# Designing a nanobody against a HEPN domain

The target was a HEPN domain-containing protein from Thermoproteota, and the sequence used may be just one domain of it. The binding site combined helical surfaces with neighbouring loops. Every structure and outcome described here was computed, and none was measured.

Target sequence: MEYLKENAEYFEKKAREAFEEGVYNFTLFFAEQALQLYIKYILVKTIGDYPKTHSFSTLFQILAEIIDSAYEFYDKYSELFELLEDAYITVRYFGRKYSKTTAEKILRLIDEFKEVFDKWL

Starting nanobody: EVQLVESGGGLVQPGGSLRLSCAASGGTSGLRVMGWFRQAPGKEREFVAAIVVLARFTAYADSVKGRFTISADNSKNTAYLQMNSLKPEDTAVYYCAKYNEYEWSDWGQGTLVTVSS

The predicted pose of the binder on its target:
Amino acid sequence: MEYLKENAEYFEKKAREAFEEGVYNFTLFFAEQALQLYIKYILVKTIGDYPKTHSFSTLFQILAEIIDSAYEFYDKYSELFELLEDAYITVRYFGRKYSKTTAEKILRLIDEFKEVFDKWL
Amino acid sequence: EVQLVESGGGLVQPGGSLRLSCAASGGTSGLRVMGWFRQAPGKEREFVAAIVVLARFTAYADSVKGRFTISADNSKNTAYLQMNSLKPEDTAVYYCAKYNEYEWSDWGQGTLVTVSS
Repeated sequence: MEYLKENAEYFEKKAREAFEEGVYNFTLFFAEQALQLYIKYILVKTIGDYPKTHSFSTLFQILAEIIDSAYEFYDKYSELFELLEDAYITVRYFGRKYSKTTAEKILRLIDEFKEVFDKWL
Repeated sequence: EVQLVESGGGLVQPGGSLRLSCAASGGTSGLRVMGWFRQAPGKEREFVAAIVVLARFTAYADSVKGRFTISADNSKNTAYLQMNSLKPEDTAVYYCAKYNEYEWSDWGQGTLVTVSS
């Protein structure tokens, strides 16, 4: 269980390092991994398991039944979560590049996520 | 305030089956996140299974995977634990609870399951 949180923190650190190096495609790639693992950590901590998926919509569908604020959080940031899902594929297989502005929004998404879900992390 | 009442416990032989029920009353909404826990004599209460009803997601302790099935019926405001292939180490008082965002709460009084040859 704690390895999920430790790995999420490692990927977040890597996302921020990639941002400082100007490698924004990897900022998104590492941020996707961090948020996936943070959510899965919360699910294990609360209900003992998580689904084997990379779909943020699926993860938040479950999380929203456990934590009321999760629905509004996903709804507010759904376009960014969709972008992260795309980046998981496009960075790995197609070398897609993303803007600095997009990467900044993604790093703020991590900050907002950790603030809203602080009680479960 | 939700009140939970467990039933269906009893004495069963190893390899047998039991179905536990957790009837909920006093709430204003249907079942959302329900769990089953158990406590053997001299041990801490341990997680057995959980269900996130609307998302249809179920989770199980490793020790019961493949043998136990959690389900819920909102028309009856009742959660269930189907226990198959029971073993002596499944002997415990079984409790149901509701998750309230922060913790498992509204614990029932428990139902005793004894698995003995």

Residues were numbered sequentially along each chain, without an antibody numbering scheme. Each round was compared with the parent sequence, meaning the best design up to that point.

## CDR2 and target Ile62 and Glu65

Round 1 introduced p.Leu54Arg in CDR2, and the modelled interaction got stronger. Leucine had simply rested against target Glu65. Arginine kept that contact and added a salt bridge, so pairing opposite charges probably helped. The change entered the parent sequence.

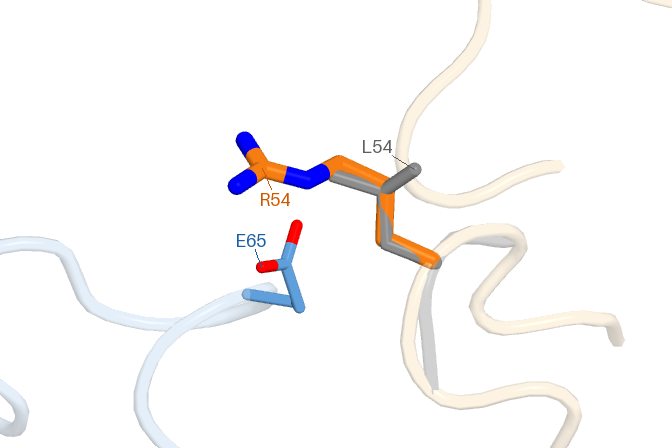
Binder p.Leu54Arg beside target Glu65, with the old side chain gray, the new one orange and target residues blue. The close-ups each come from a single predicted structure, whose polar contacts are dashed; some don't hold up in repeat predictions, and the text doesn't count them.

With p.Arg54Ser in round 2, the modelled interaction became much weaker. No reliable bound arrangement emerged, but serine, short and neutral, presumably could replace neither the packing nor the salt bridge at target Glu65. Binder Arg54 stayed.

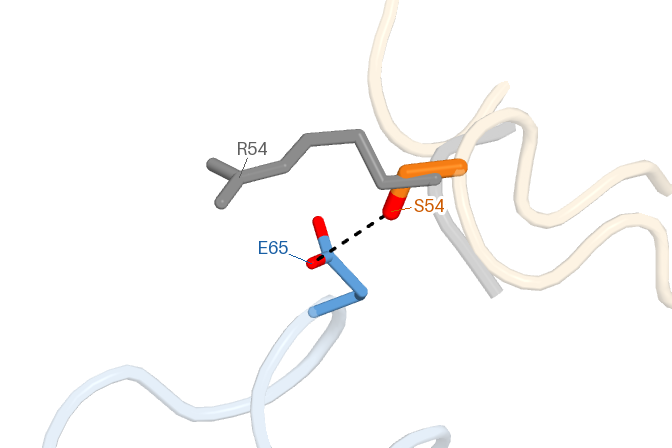
Binder p.Arg54Ser near target Glu65.

Round 3 combined p.Val52Pro/p.Arg54Glu, weakening the modelled interaction. Binder Val52 had touched target Ile62, Glu65 and Ile66, and proline traded the last of these for Ile47. Binder Glu54 lay against target Glu65 and made a backbone hydrogen bond to it, but the salt bridge was gone. Either the second acid or the rigid proline could have been responsible, and both were dropped.

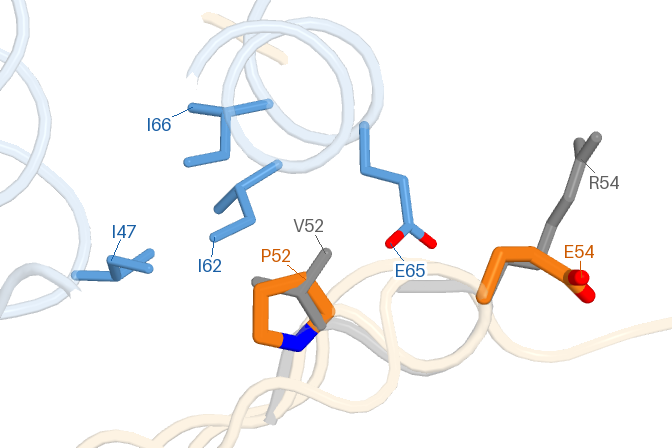
Binder p.Val52Pro/p.Arg54Glu with target Ile47, Ile62, Glu65 and Ile66.

In round 4, p.Phe57Val left the modelled interaction far weaker. This CDR2 phenylalanine had spanned target Ile47, Asp49, Tyr50, Pro51 and Ile62, a largely nonpolar patch. The variant could not be placed with confidence, though valine was plausibly too small to cover that surface. The parent sequence was retained.

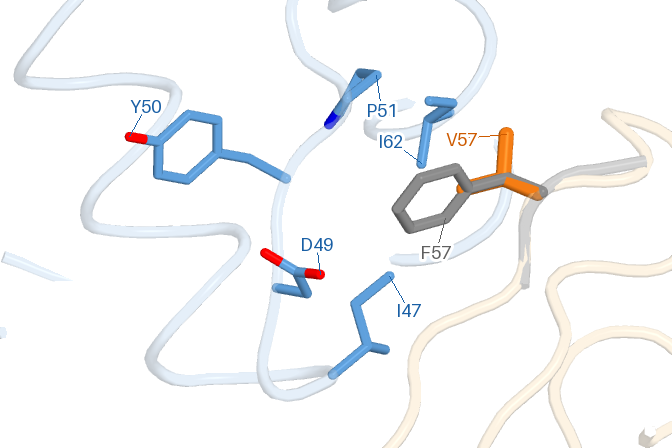
Binder p.Phe57Val laid onto the parent's pose, with target Ile47, Asp49, Tyr50, Pro51 and Ile62.

## CDR1, CDR3 and target Glu65 to Asp68

The modelled interaction weakened in round 5, which tested p.Glu101Phe in CDR3. Glutamate had touched target Ile67 and Trp120, with hydrogen bonds to the Asp68 backbone and, through its own backbone, to Trp120. It had also sat near the like charge of target Asp68. The variant's pose was uncertain, but a ring unable to hydrogen-bond may have cost more than removing the charge saved. It was discarded.

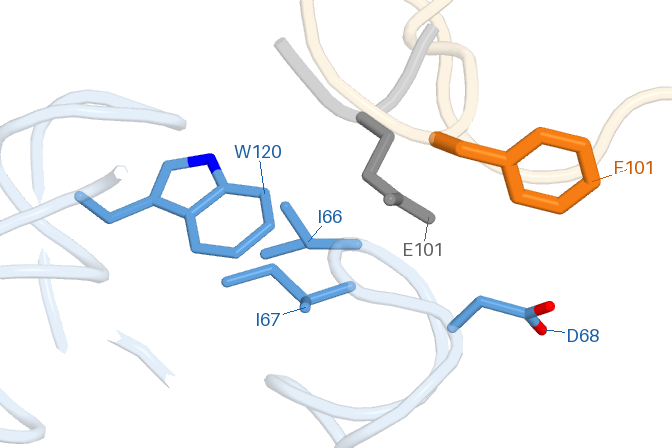
Binder p.Glu101Phe with target Ile66, Ile67, Asp68 and Trp120.

Round 6 paired p.Arg32Lys/p.Glu101Gln, and a stronger modelled interaction resulted. Binder Gln101 preserved both hydrogen bonds without bringing a negative charge to target Asp68. In CDR1, Arg32 had formed salt bridges with target Glu65 and Asp68, whereas lysine only grazed Glu65. The bridge from binder Arg54 also disappeared. Relief of repulsion was a plausible explanation, although neither change was tested alone. Both were carried forward.

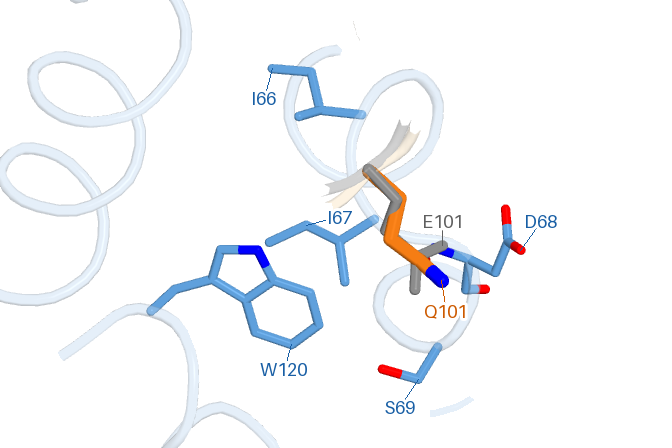
Binder p.Glu101Gln with target Ile66, Ile67, Asp68, Ser69 and Trp120.

## Around target Thr46 and Ile47

Round 7 made p.Ala50Leu in CDR2, which sharply weakened the modelled interaction. Alanine had only brushed target Ile47, and the leucine variant had no dependable pose. The larger side chain may have crowded the interface or the nanobody's own loops, so alanine remained.

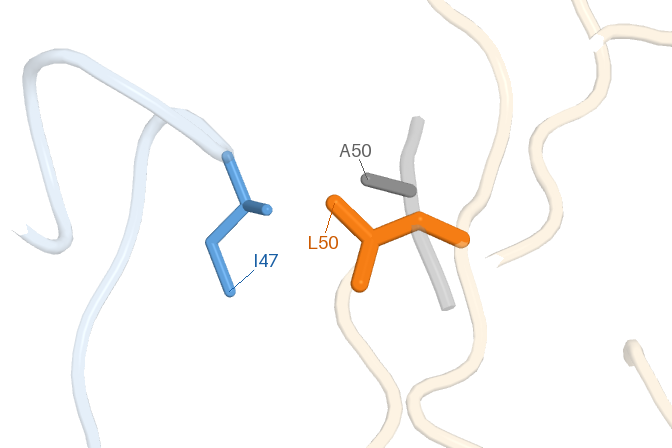
Binder p.Ala50Leu near target Ile47.

After p.Tyr99Thr in round 8, the modelled interaction was also much weaker. The CDR3 tyrosine had lain against target Thr46 and Ile66, while threonine made no consistent contact with the target. It was probably too short to reach, and was not kept.

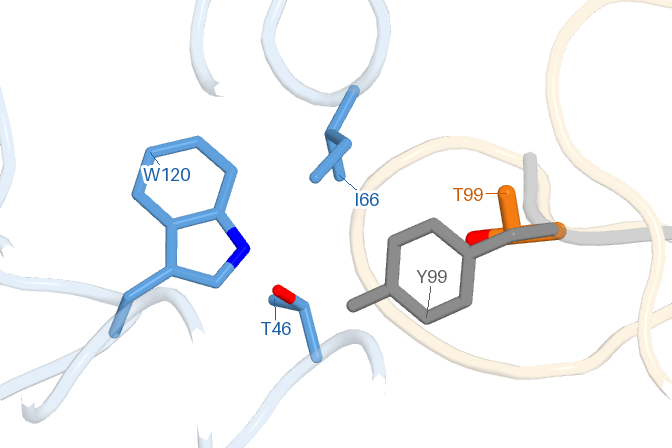
Binder p.Tyr99Thr with target Thr46, Ile66 and Trp120.

Round 9 tested p.Phe57Ser, and the modelled interaction weakened greatly. The ring that had stretched from target Ile47 to Ile62 was gone, and no trustworthy pose was found. Since nonpolar valine and polar serine both fared badly, the broad surface of binder Phe57 seemed to matter. It stayed in place.

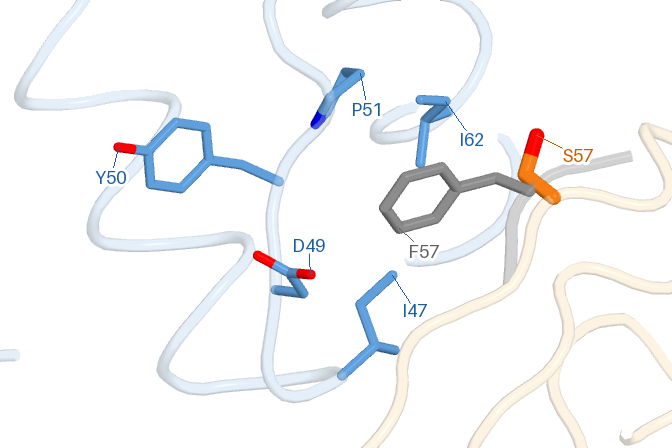
Binder p.Phe57Ser laid onto the parent's pose, with target Ile47, Asp49, Tyr50, Pro51 and Ile62.

## CDR3 and the target's C-terminal helix

A far weaker modelled interaction followed p.Gln101Arg in round 10. Glutamine had both packed against and hydrogen-bonded to target Asp68 and Trp120. Arginine might have been expected to pair with the aspartate, yet the complex could not be modelled confidently. Like phenylalanine, it may have been too large here, and glutamine was retained.

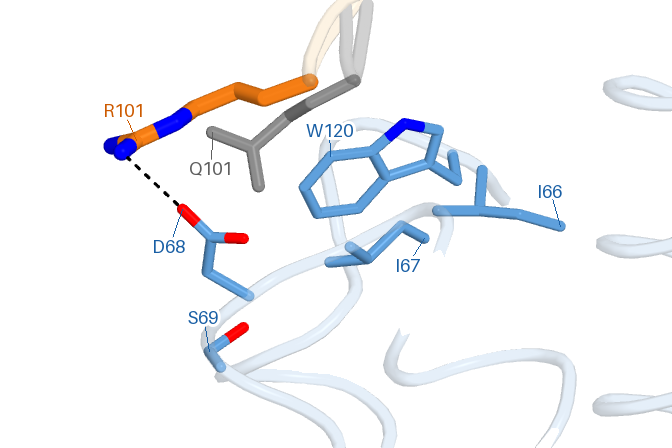
Binder p.Gln101Arg with target Ile66, Ile67, Asp68, Ser69 and Trp120.

In round 11, p.Tyr102Ala made the modelled interaction weaker. Tyrosine had covered target Lys119 and Trp120, whereas alanine scarcely reached Trp120, and binder Gln101 lost its hold on that residue too. New contacts elsewhere, including a salt bridge from binder Lys65 to target Asp49, apparently did not compensate. The change was dropped.

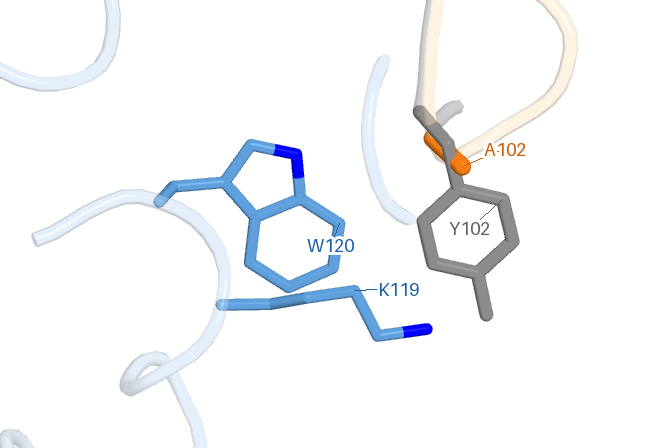
Binder p.Tyr102Ala with target Lys119 and Trp120.

Round 12 introduced p.Glu103Arg, strengthening the modelled interaction. Neither side chain touched the target consistently, so direct contacts did not explain the gain. Elsewhere, binder Arg54 recovered its salt bridge with target Glu65, and binder Ala59 left target Asp49. A more positive nanobody may have suited the site's acidic residues. Binder Arg103 joined the parent sequence.

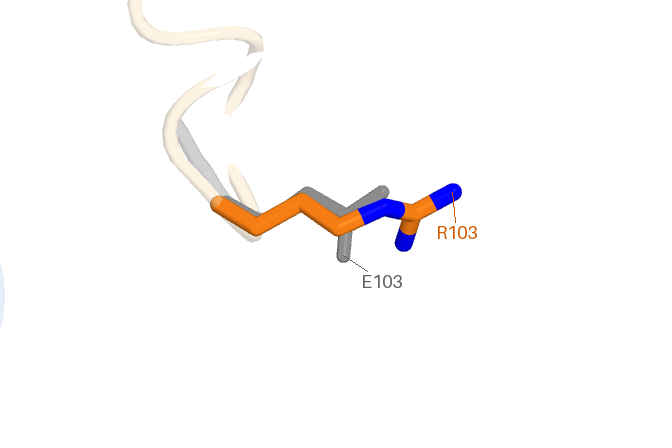
Binder p.Glu103Arg, with no target residue near enough to be drawn.

The modelled interaction got weaker with p.Arg54Tyr/p.Tyr102Lys in round 13. Binder Tyr54 still touched target Glu65 but could not form a salt bridge, although binder Lys32 gained one there. Binder Lys102 lost the ring's packing on target Lys119 and Trp120, and brought a like charge near Lys119. Either change could have hurt, and neither was kept.

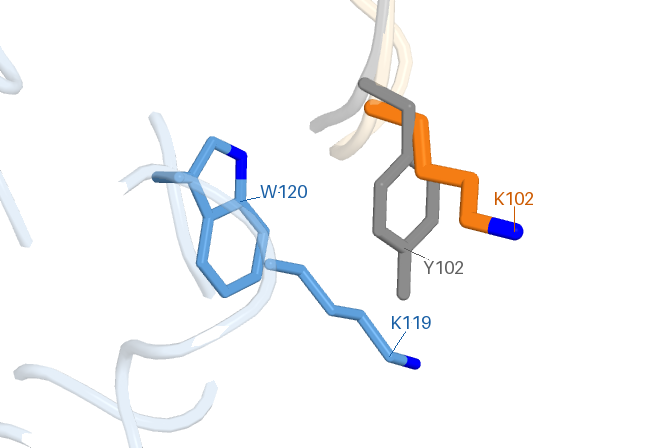
Binder p.Tyr102Lys with target Lys119 and Trp120.

## Around target Ile66

Round 14 placed p.Val33Phe in CDR1, and the modelled interaction became far weaker. Valine had nestled against target Ile66. The variant's position was uncertain, but the ring probably needed more room than was available. Valine stayed.

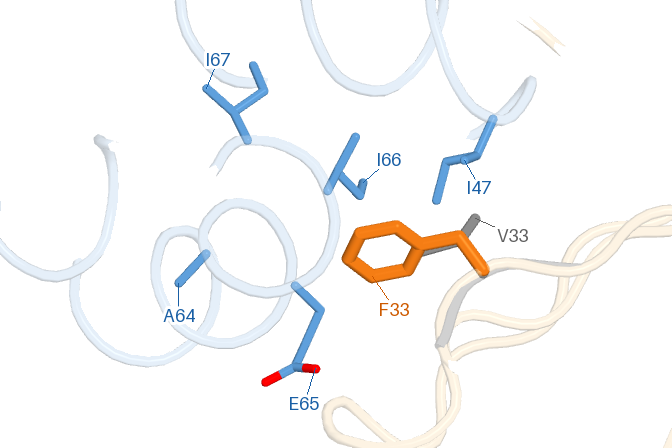
Binder p.Val33Phe laid onto the parent's pose, with target Ile47, Ala64, Glu65, Ile66 and Ile67.

Round 15 combined p.Tyr99Arg/p.Gln101Asp and left the modelled interaction essentially unchanged. Binder Arg99 touched target Thr46 but, unlike tyrosine, not Ile66. Binder Asp101 kept the backbone-mediated hydrogen bonds, but lost packing on target Trp120 and a further hydrogen bond to Asp68, beside which it placed a like charge. The parent sequence was retained.

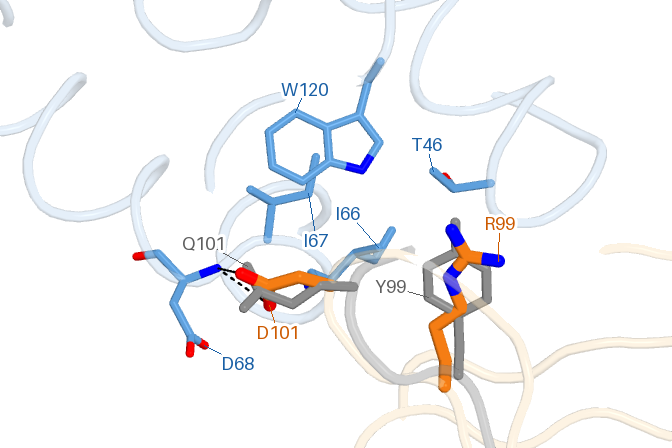
Binder p.Tyr99Arg/p.Gln101Asp with target Thr46, Ile66, Ile67, Asp68 and Trp120.

In round 16, p.Tyr99Arg alone made the modelled interaction stronger. Arginine gave up tyrosine's contact with target Ile66, but packed against Thr46 and hydrogen-bonded to its backbone. Binder Val33 and Val52 also left target Ile66, and the Arg54 salt bridge lapsed, while binder Phe47 and Ala59 gained contacts with target Gly48 and Asp49, respectively. The new hydrogen bond may have helped, and the result suggested that binder Asp101 had cancelled the benefit in round 15. The change was kept.

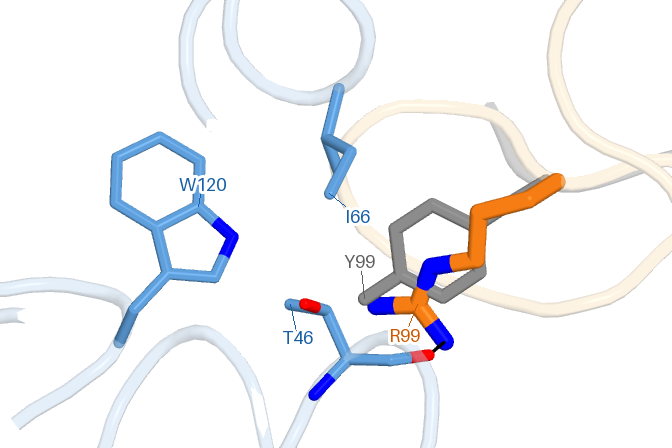
Binder p.Tyr99Arg with target Thr46, Ile66 and Trp120.

## The whole interface

The best design came from round 16 and carried p.Arg32Lys/p.Leu54Arg/p.Tyr99Arg/p.Glu101Gln/p.Glu103Arg. Its modelled interaction was far stronger than that of the starting nanobody, and its interface was predicted with confidence.

Final nanobody: EVQLVESGGGLVQPGGSLRLSCAASGGTSGLKVMGWFRQAPGKEREFVAAIVVRARFTAYADSVKGRFTISADNSKNTAYLQMNSLKPEDTAVYYCAKRNQYRWSDWGQGTLVTVSS

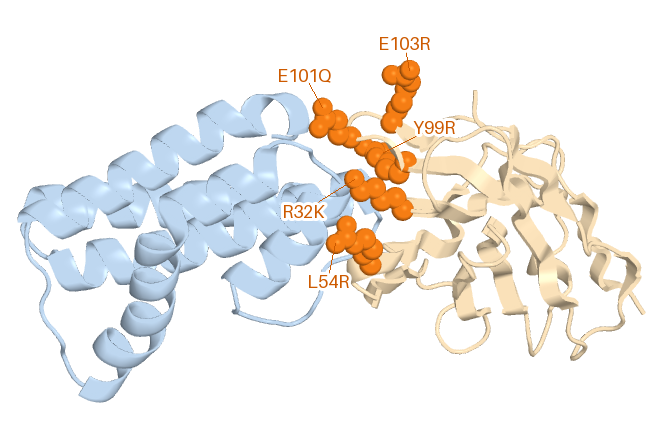
The final complex, with the target pale blue, the binder pale orange and side chains that differ from the start as orange spheres.

## What the target asked of a binder

The predictions favored aromatic rings at two binder positions: Phe57 across the target's Ile47, Tyr50, Pro51 and Ile62, and Tyr102 against its Lys119 and Trp120. Binder Trp104, never varied, added packing on target Ile47 and a hydrogen bond to the Thr46 backbone.

Long, positive side chains were favored at binder position 99, reaching target Thr46, and at position 54, lying against target Glu65, although the salt bridge there came and went. Arginine was also preferred to glutamate at binder position 103, without steady contact. Binder position 101 appeared best served by a neutral, medium-sized hydrogen-bonding residue, glutamine, between target Asp68 and Trp120.

The predictions argued against shrinking binder positions 54, 57, 99 or 102, and against adding bulk at 33, 50 or 101. Less firmly, because the evidence came from paired changes, they discouraged like charges facing target Glu65, Asp68 or Lys119.